The starting design, an 86-residue minibinder, had no reliably predicted position on its target, an antibiotic biosynthesis monooxygenase from Actinomycetes. All structures and effects on binding described here were computed, and none was measured.

Target sequence: MSEIHLTGQLICKSEDEARIVTFHLAEHIERTRAEPGCVSFEVTAAGDPLVWSVEERFEDERVFKLHQERVAGSEWGRVTAGIERRYSIEGLAR

Starting binder sequence: GEKIIDVRFTIIDKDGNEIIRDRRIIAKDEEEEQLILNSLSNEARDFAYKVDKEYFPDDGKDPETVEMEVYKDDGSLYMFVTIKVN

Modelled complex:
């Protein structure tokens, strides 16, 4: 029922990690926005070239979980797995 | 070689009291470590719910906020997630 709202940051430790994000980001955004139940999906530079701001909205917990499963099996998920994440998630309920 | 994943939950109630619980997960190798790390982001809500049941099993209340911190074998932070429940 409740919309899921995720906000946070991808925090790169090096230019190498930032290049990985930059190289793969456009496809990741395109695929995420195409997912049924994705209300909005934004990943933007945060002023620091090593930091990306993330804001995601999904219709409900079910579609959010499906999104997470796709990401875990995706090239994006594989190549960014080592990059630090700092997220706040709202809307999760029993 | 085995890889260590340390997870810290900070459970915060409506009054601001904090309960901290640590868990250690041992992965048999790097491949299993990556699978576990990826699954933790997918299961953060379910994990928080399990922690709530262990600590508040009979009062019908959920914790207001659960923070989850995940550390890799080298001690670096992999993930910090704040989950608002209720």
């Amino acid at each position: 029922m409740s919309e899921i709202h995720l906000t946070g940051q991808l925090i790169c430790k090096s230019e190498d990690e930032a290049r990985i994000v930059t190289f793969h980001l456009a496809e990741h955004i395109e695929r995420t926005r195409a997912e049924p139940g994705c209300v909005s999906f934004e990943v933007t530079a945060a002023g620091d070239p090593l930091v990306w701001s993330v804001e995601e909205r999904f219709e409900d917990e079910r579609v959010f979980k499906l999104h997470q499963e796709r990401v875990a099996g995706s090239e994006w998920g594989r190549v960014t797995a080592g990059i630090e994440r700092r997220y706040s998630i709202e809307g999760l309920a029993r | 070689g085995e890889k260590i994943i340390d997870v810290r939950f900070t459970i915060i109630d409506k009054d601001g009291n904090e309960i901290i619980r640590d868990r250690r997960i041992i992965a048999k190798d790097e491949e299993e470590e990556q699978l576990i790390l990826n699954s933790l982001s997918n299961e953060a809500r379910d994990f928080a719910y399990k922690v709530d049941k262990e600590y508040f099993p009979d009062d019908g209340k959920d914790p207001e906020t659960v923070e989850m911190e995940v550390y890799k074998d080298d001690g670096s932070l992999y993930m910090f997630v704040t989950i608002k429940v209720n």

Each round made replacements in the binder and compared the result with the reference, the best design up to that point.

Round 1 tried Leu77His in a loop, where the leucine's contacts could not be assigned. Predicted binding was about the same, and the starting design remained the reference. The histidine lay against target Glu84 and hydrogen-bonded to it, without evident benefit.

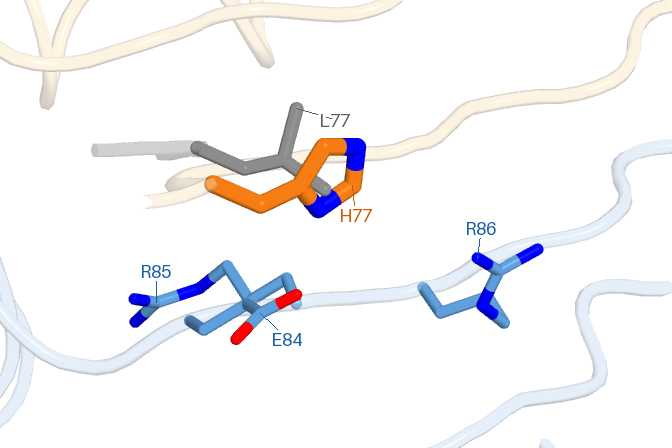
Leu77His near target Glu84, Arg85 and Arg86, with the old side chain gray, the new one orange and target residues blue. Here and below, any dashes link polar atoms that lie close in one sampled model; a bond that most other predictions lack is treated as absent in the text.

Round 2 made Ser41Ile/Tyr49Gln in the first helix, again with no dependable contacts for the old residues. The pair was predicted to strengthen binding and became the reference. Binder Ile41 nestled against target Phe64, Gln68 and Tyr87, while Gln49 hydrogen-bonded to target Glu61. Covering an aromatic patch with a hydrophobic side chain plausibly helped, although neither replacement was tested alone.

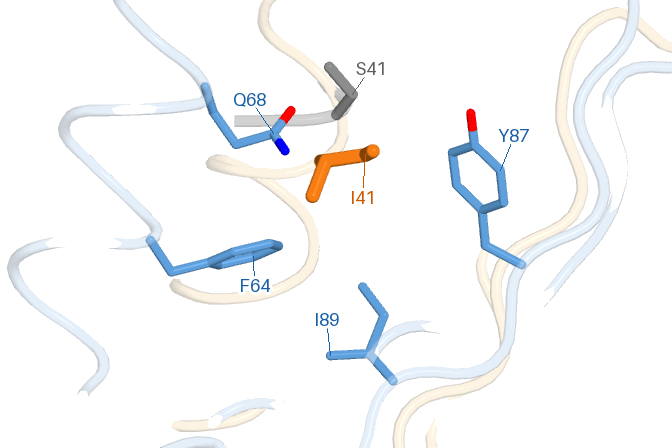
Ser41Ile with target Phe64, Gln68, Tyr87 and Ile89.

Round 3 introduced Tyr78Leu/Lys84Leu in the fourth strand, which paired with a target strand. Tyr78 had touched target Ala81, Gly82 and Ile83 and hydrogen-bonded to Ala81 and Arg85; Lys84 had a salt bridge to target Glu90 and a backbone bond to Ile89. The predicted loss was large, and the pair was dropped. The binder could no longer be placed reliably, perhaps because leucine supplies neither a hydroxyl nor a charge.

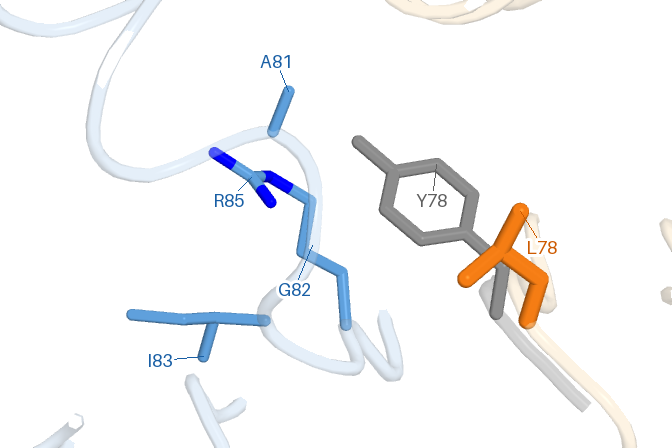
Tyr78Leu, overlaid on the earlier design's pose, with target Ala81, Gly82, Ile83 and Arg85.

Round 4 tested Leu35Glu/Phe80Asn. In the helix, Leu35 had only grazed target Ala72; in the strand, Phe80 had backbone bonds to target Arg85 and Tyr87 and rested on Arg86. Computed binding went down, and neither replacement was kept. No trustworthy binding position emerged. Asparagine's low strand propensity may have disturbed the pairing, though the glutamate could also have contributed.

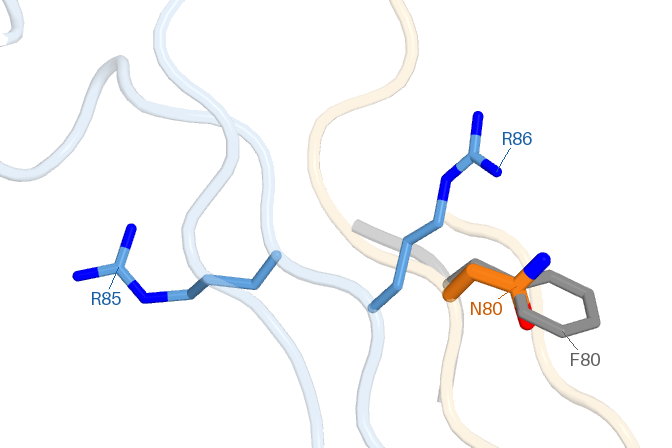
Phe80Asn beside target Arg85 and Arg86.

Round 5 made Arg45Ile in the helix. The arginine had touched target Glu61, Lys65 and Leu92, forming a salt bridge with the glutamate but sitting near the lysine's positive charge. The variant ranked far higher and became the reference. Ile45 kept those neighbors and added target Phe64. Binder Asn42 gained contact and a hydrogen bond with target Lys65, while Tyr78 lost its side-chain bond to target Arg85. Better hydrophobic contact and less repulsion probably outweighed the lost salt bridge.

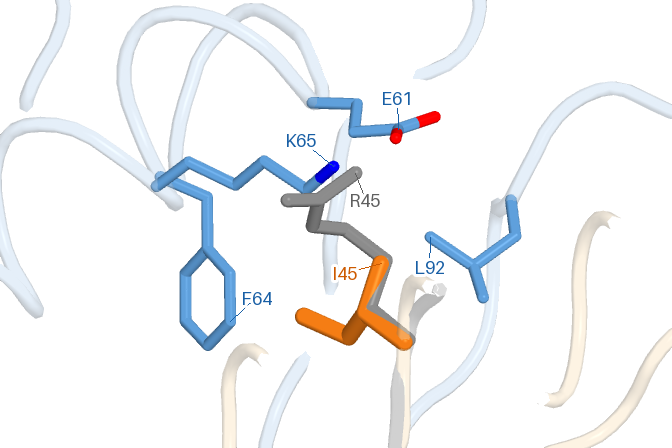
Arg45Ile among target Glu61, Phe64, Lys65 and Leu92.

Round 6 put Thr82Trp/Ile83Arg into the fourth strand. Thr82 had backbone bonds to target Tyr87 and Ile89, and binder Ile83 had lain against target Ile89 and Leu92. The calculation strongly disfavored the pair, which was discarded. Trp82 now touched target Ile89 and Leu92, Arg83 took over a backbone bond to Ile89, and binder Phe80 lost its bond to target Arg85. This exchange of roles suggests that the strand had slipped out of register.

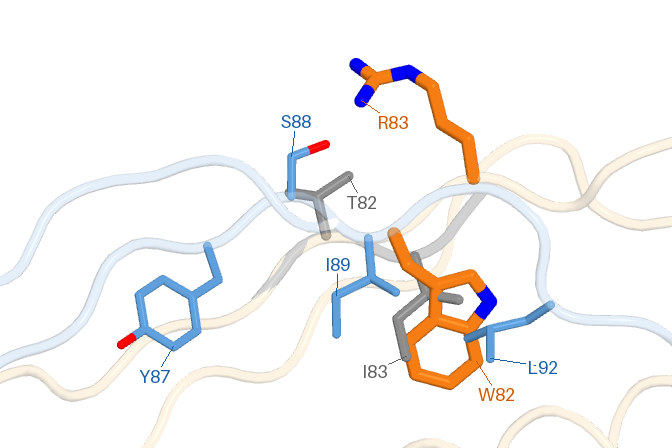
Thr82Trp/Ile83Arg with target Tyr87, Ser88, Ile89 and Leu92.

Round 7 combined Asn38Arg/Thr82Tyr. Helix residue Asn38 had touched target Ala72 and Gly77, hydrogen-bonding to the glycine's backbone, while Thr82 had paired with the target strand. This was predicted to weaken binding and was not kept. Arg38 bonded to target Ala72 instead and reached Arg78 and Ala81; Tyr82 preserved the pairing and touched target Ser88. Binder Asn42 and Asn86 lost hydrogen bonds to the target, so the added bulk may have unsettled the fit.

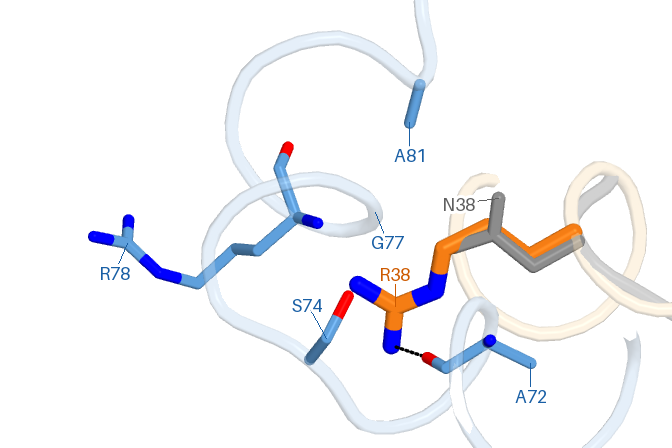
Asn38Arg near target Ala72, Gly77, Arg78 and Ala81.

Round 8 tried Ile41Phe, where the isoleucine had met target Phe64, Gln68 and Tyr87. The variant ranked lower, so isoleucine stayed. The ring reached target Leu6 and Ile89 but left Phe64, and binder Asn38 and Asn42 lost their contacts with target Ala72 and Lys65, respectively. The larger side chain probably displaced the helix.

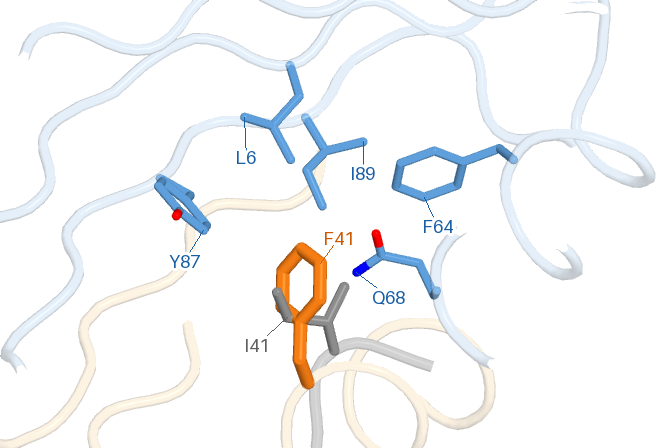
Ile41Phe with target Leu6, Phe64, Gln68, Tyr87 and Ile89.

Round 9 made Tyr78Ala, removing a side chain that had lain along target Ala81, Gly82 and Ile83 and hydrogen-bonded to the Ala81 backbone. Computed binding went up, making this the reference. Ala78 retained only the backbone bond to target Arg85. Binder Leu77 gained contact with target Glu84, while Asp62 and Asn86 lost polar links to target Arg94. These contacts do not readily explain the gain, but losing the tyrosine's interactions seems insufficient to account for round 3.

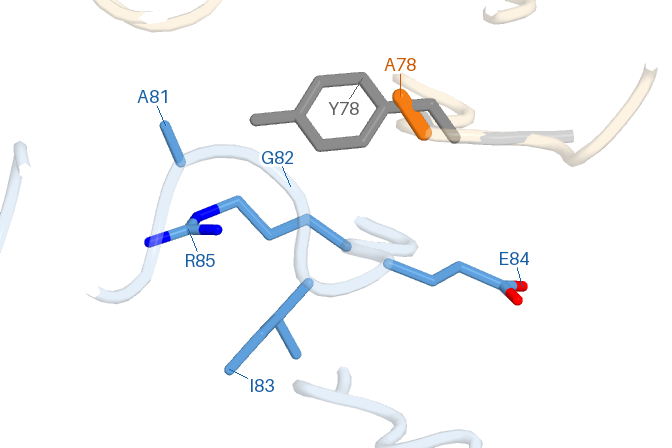
Tyr78Ala beside the target stretch from Ala81 to Arg85.

Round 10 tested Ile45Val/Ala78Val. Ile45 had touched target Glu61, Phe64, Lys65 and Leu92, and Ala78 had paired with target Arg85. The ranking hardly moved, and the reference stood. Val45 fell short of target Phe64, Val78 kept the backbone bond, and binder Leu77 left target Glu84. Valine apparently preserved enough at both sites, unless opposing effects cancelled.

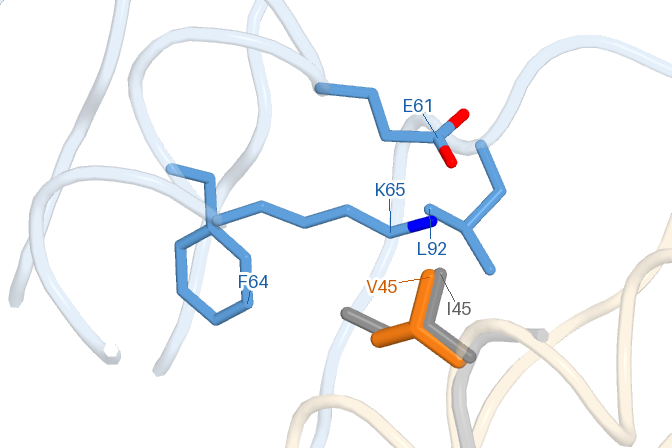
Ile45Val among target Glu61, Phe64, Lys65 and Leu92.

Round 11 placed Glu64Phe in the binder's third strand, where the glutamate had no lasting contact with the target. The result was a predicted gain, carried forward as the reference. The new ring lay against target Arg94, which also gained contact with binder Val85 and a hydrogen bond to the Asp62 backbone; binder Ile83 lost touch with target Ile89. An aromatic face suits arginine and may have helped hold this terminal residue in place.

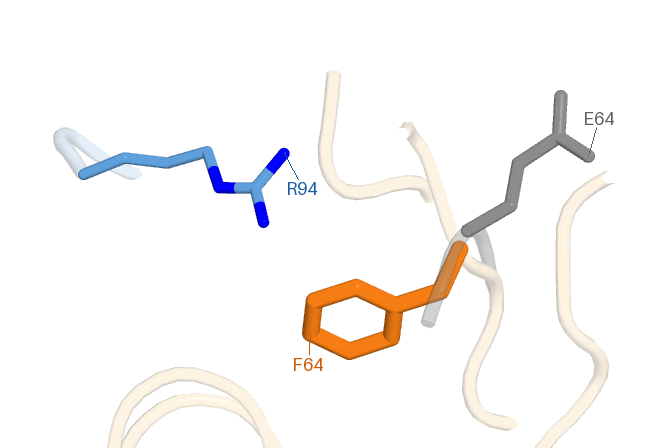
Glu64Phe next to target Arg94.

Round 12 tried Leu35Phe, at a leucine that had just brushed target Ala72. The calculation showed no clear preference, so leucine remained. Phe35 made fuller contact with that alanine and binder Leu37 reached target Ala81, but Lys84 lost its salt bridge to target Glu90. Extra bulk at this edge seemed to add little.

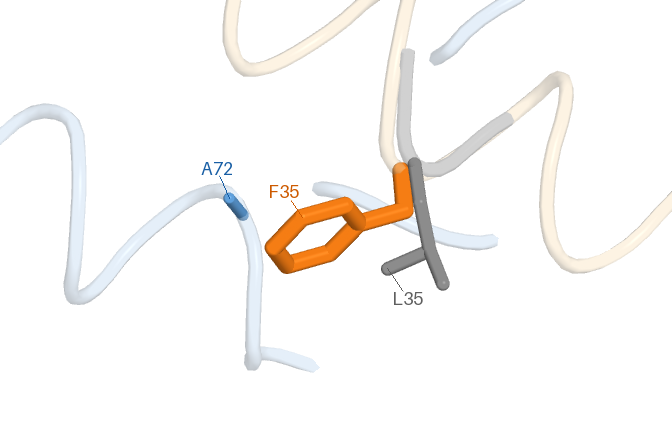
Leu35Phe next to target Ala72.

Round 13 made Gln49Lys, replacing a hydrogen-bond partner of target Glu61. Computed binding stayed level, and glutamine was retained. The lysine formed a salt bridge with the same glutamate, perhaps worth no more than the neutral bond once the cost of shedding water was paid.

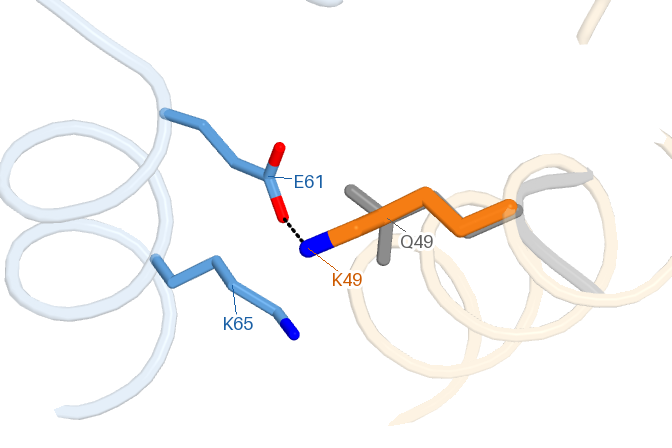
Gln49Lys with target Glu61 and Lys65.

Round 14 tested Lys61Tyr in a loop, where the lysine had touched target Arg94 despite their like charges. The variant ranked alongside the reference and was not adopted. Tyr61 contacted the arginine and hydrogen-bonded to it through the binder backbone, but binder Phe64 lost its contact there. One ring may simply have substituted for the other.

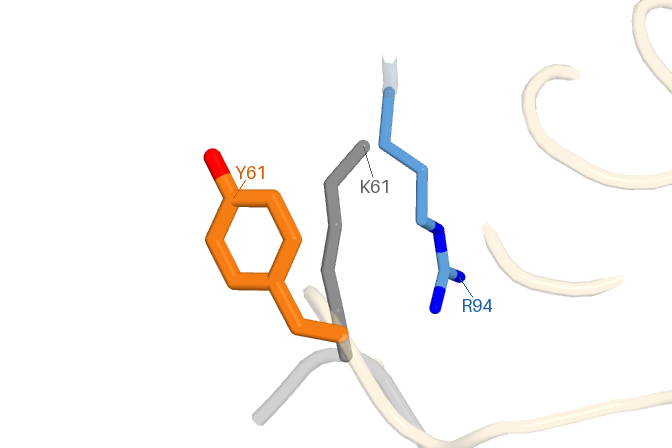
Lys61Tyr beside target Arg94.

Round 15 introduced Gln34Ala in the helix, where the glutamine had rested on target Ala81. Predicted binding was essentially unchanged, as was the reference. Ala34 only skimmed target Arg78 and Ala81. Binder Leu37 and Phe80 picked up target Ala81 and Arg86, respectively, while Met79 lost target Arg85, suggesting that small adjustments compensated.

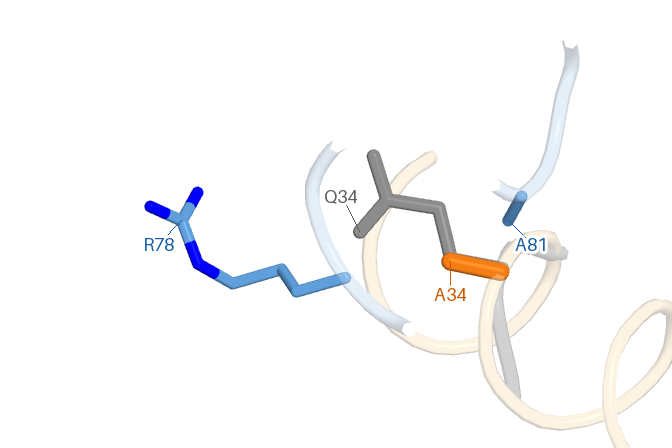
Gln34Ala near target Arg78 and Ala81.

Round 16 combined Leu35Ala/Ala48Val at helix positions that had marginal contact with target Ala72 and Leu92, respectively. Neither a gain nor a loss was predicted, and the pair was set aside. Ala35 made no consistent contact, whereas Val48 met Leu92 more fully. Contacts along the binder's fourth strand were both gained and lost, possibly balancing out.

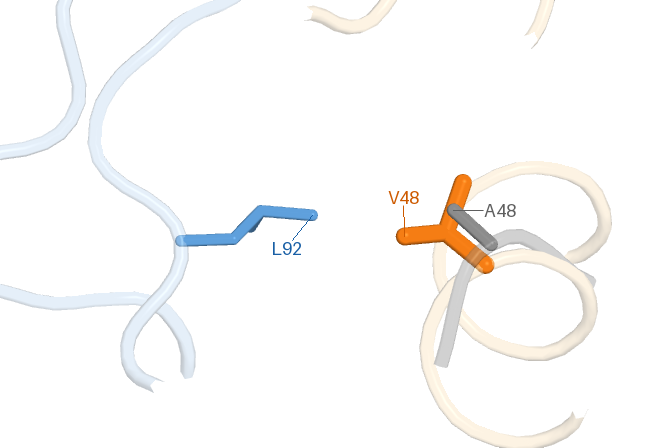
Ala48Val next to target Leu92.

Round 17 made Phe80Leu, at a residue whose backbone had bonded to target Arg85 and Tyr87. It ranked about equal, and phenylalanine stayed. Leucine preserved the pairing, although binder Lys84 lost its salt bridge to target Glu90. The backbone therefore seemed to matter more here than the aromatic ring.

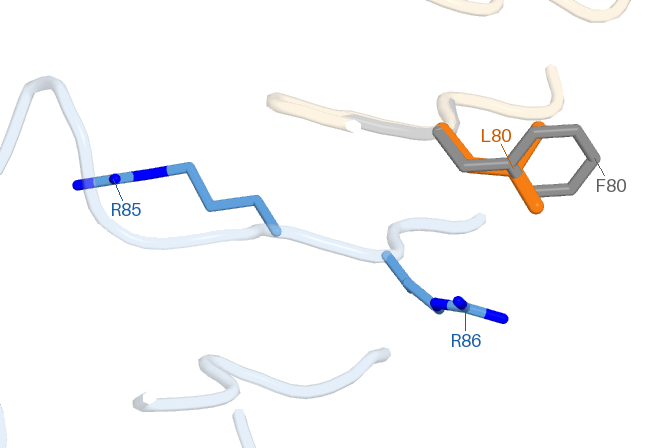
Phe80Leu beside target Arg85 and Arg86.

Round 18 tried Asp52Glu in the helix, where the aspartate had formed a salt bridge with target Arg94. Computed binding held steady, leaving the reference in place. Glutamate kept the bridge, and the backbone of binder Lys61 gained a bond to the same arginine. Either length of acidic side chain appeared to serve.

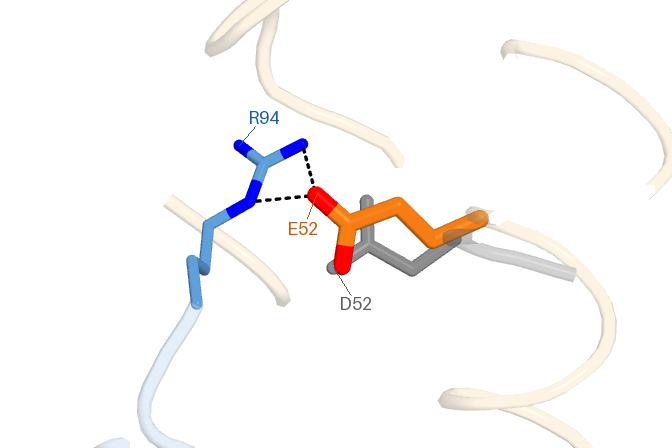
Asp52Glu with target Arg94.

The best design overall was the reference from round 11. It carried Ser41Ile/Arg45Ile/Tyr49Gln/Glu64Phe/Tyr78Ala, ranked far higher than the start and had a confidently predicted interface.

Its sequence: GEKIIDVRFTIIDKDGNEIIRDRRIIAKDEEEEQLILNSLINEAIDFAQKVDKEYFPDDGKDPFTVEMEVYKDDGSLAMFVTIKVN

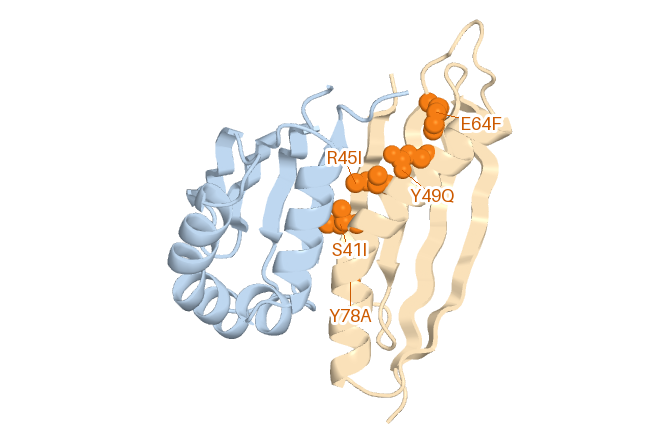
The whole final complex, with the target pale blue, the binder pale orange and side chains that differ from the start as orange spheres.

Against this target, the predictions favored a binder presenting both a helix and a pairing strand. On the helix, they preferred medium-sized aliphatic side chains at binder positions 41 and 45, covering target Phe64, Tyr87 and Leu92. Polar residues surrounded this patch: binder Asn38 bonded to target Gly77, binder Asn42 and Asp46 engaged target Lys65, and glutamine or lysine at position 49 met target Glu61. Target Arg94 was best served by an aromatic ring at binder position 64, with either acidic residue at 52.

On the strand, the favored designs kept the backbone of binder positions 78, 80, 82 and 84 paired with target Arg85, Tyr87 and Ile89. Alanine sufficed at 78, and phenylalanine or leucine suited 80. The predictions argued against arginine at 45 and phenylalanine at 41. Less certainly, because these replacements came in pairs, they also disfavored large aromatics at 82, arginine at 38 or 83, leucine at 78 or 84, glutamate at 35 and asparagine at 80. Added contact at the rim generally brought little predicted benefit, and the higher-ranking designs kept the helix seated and the strand in register.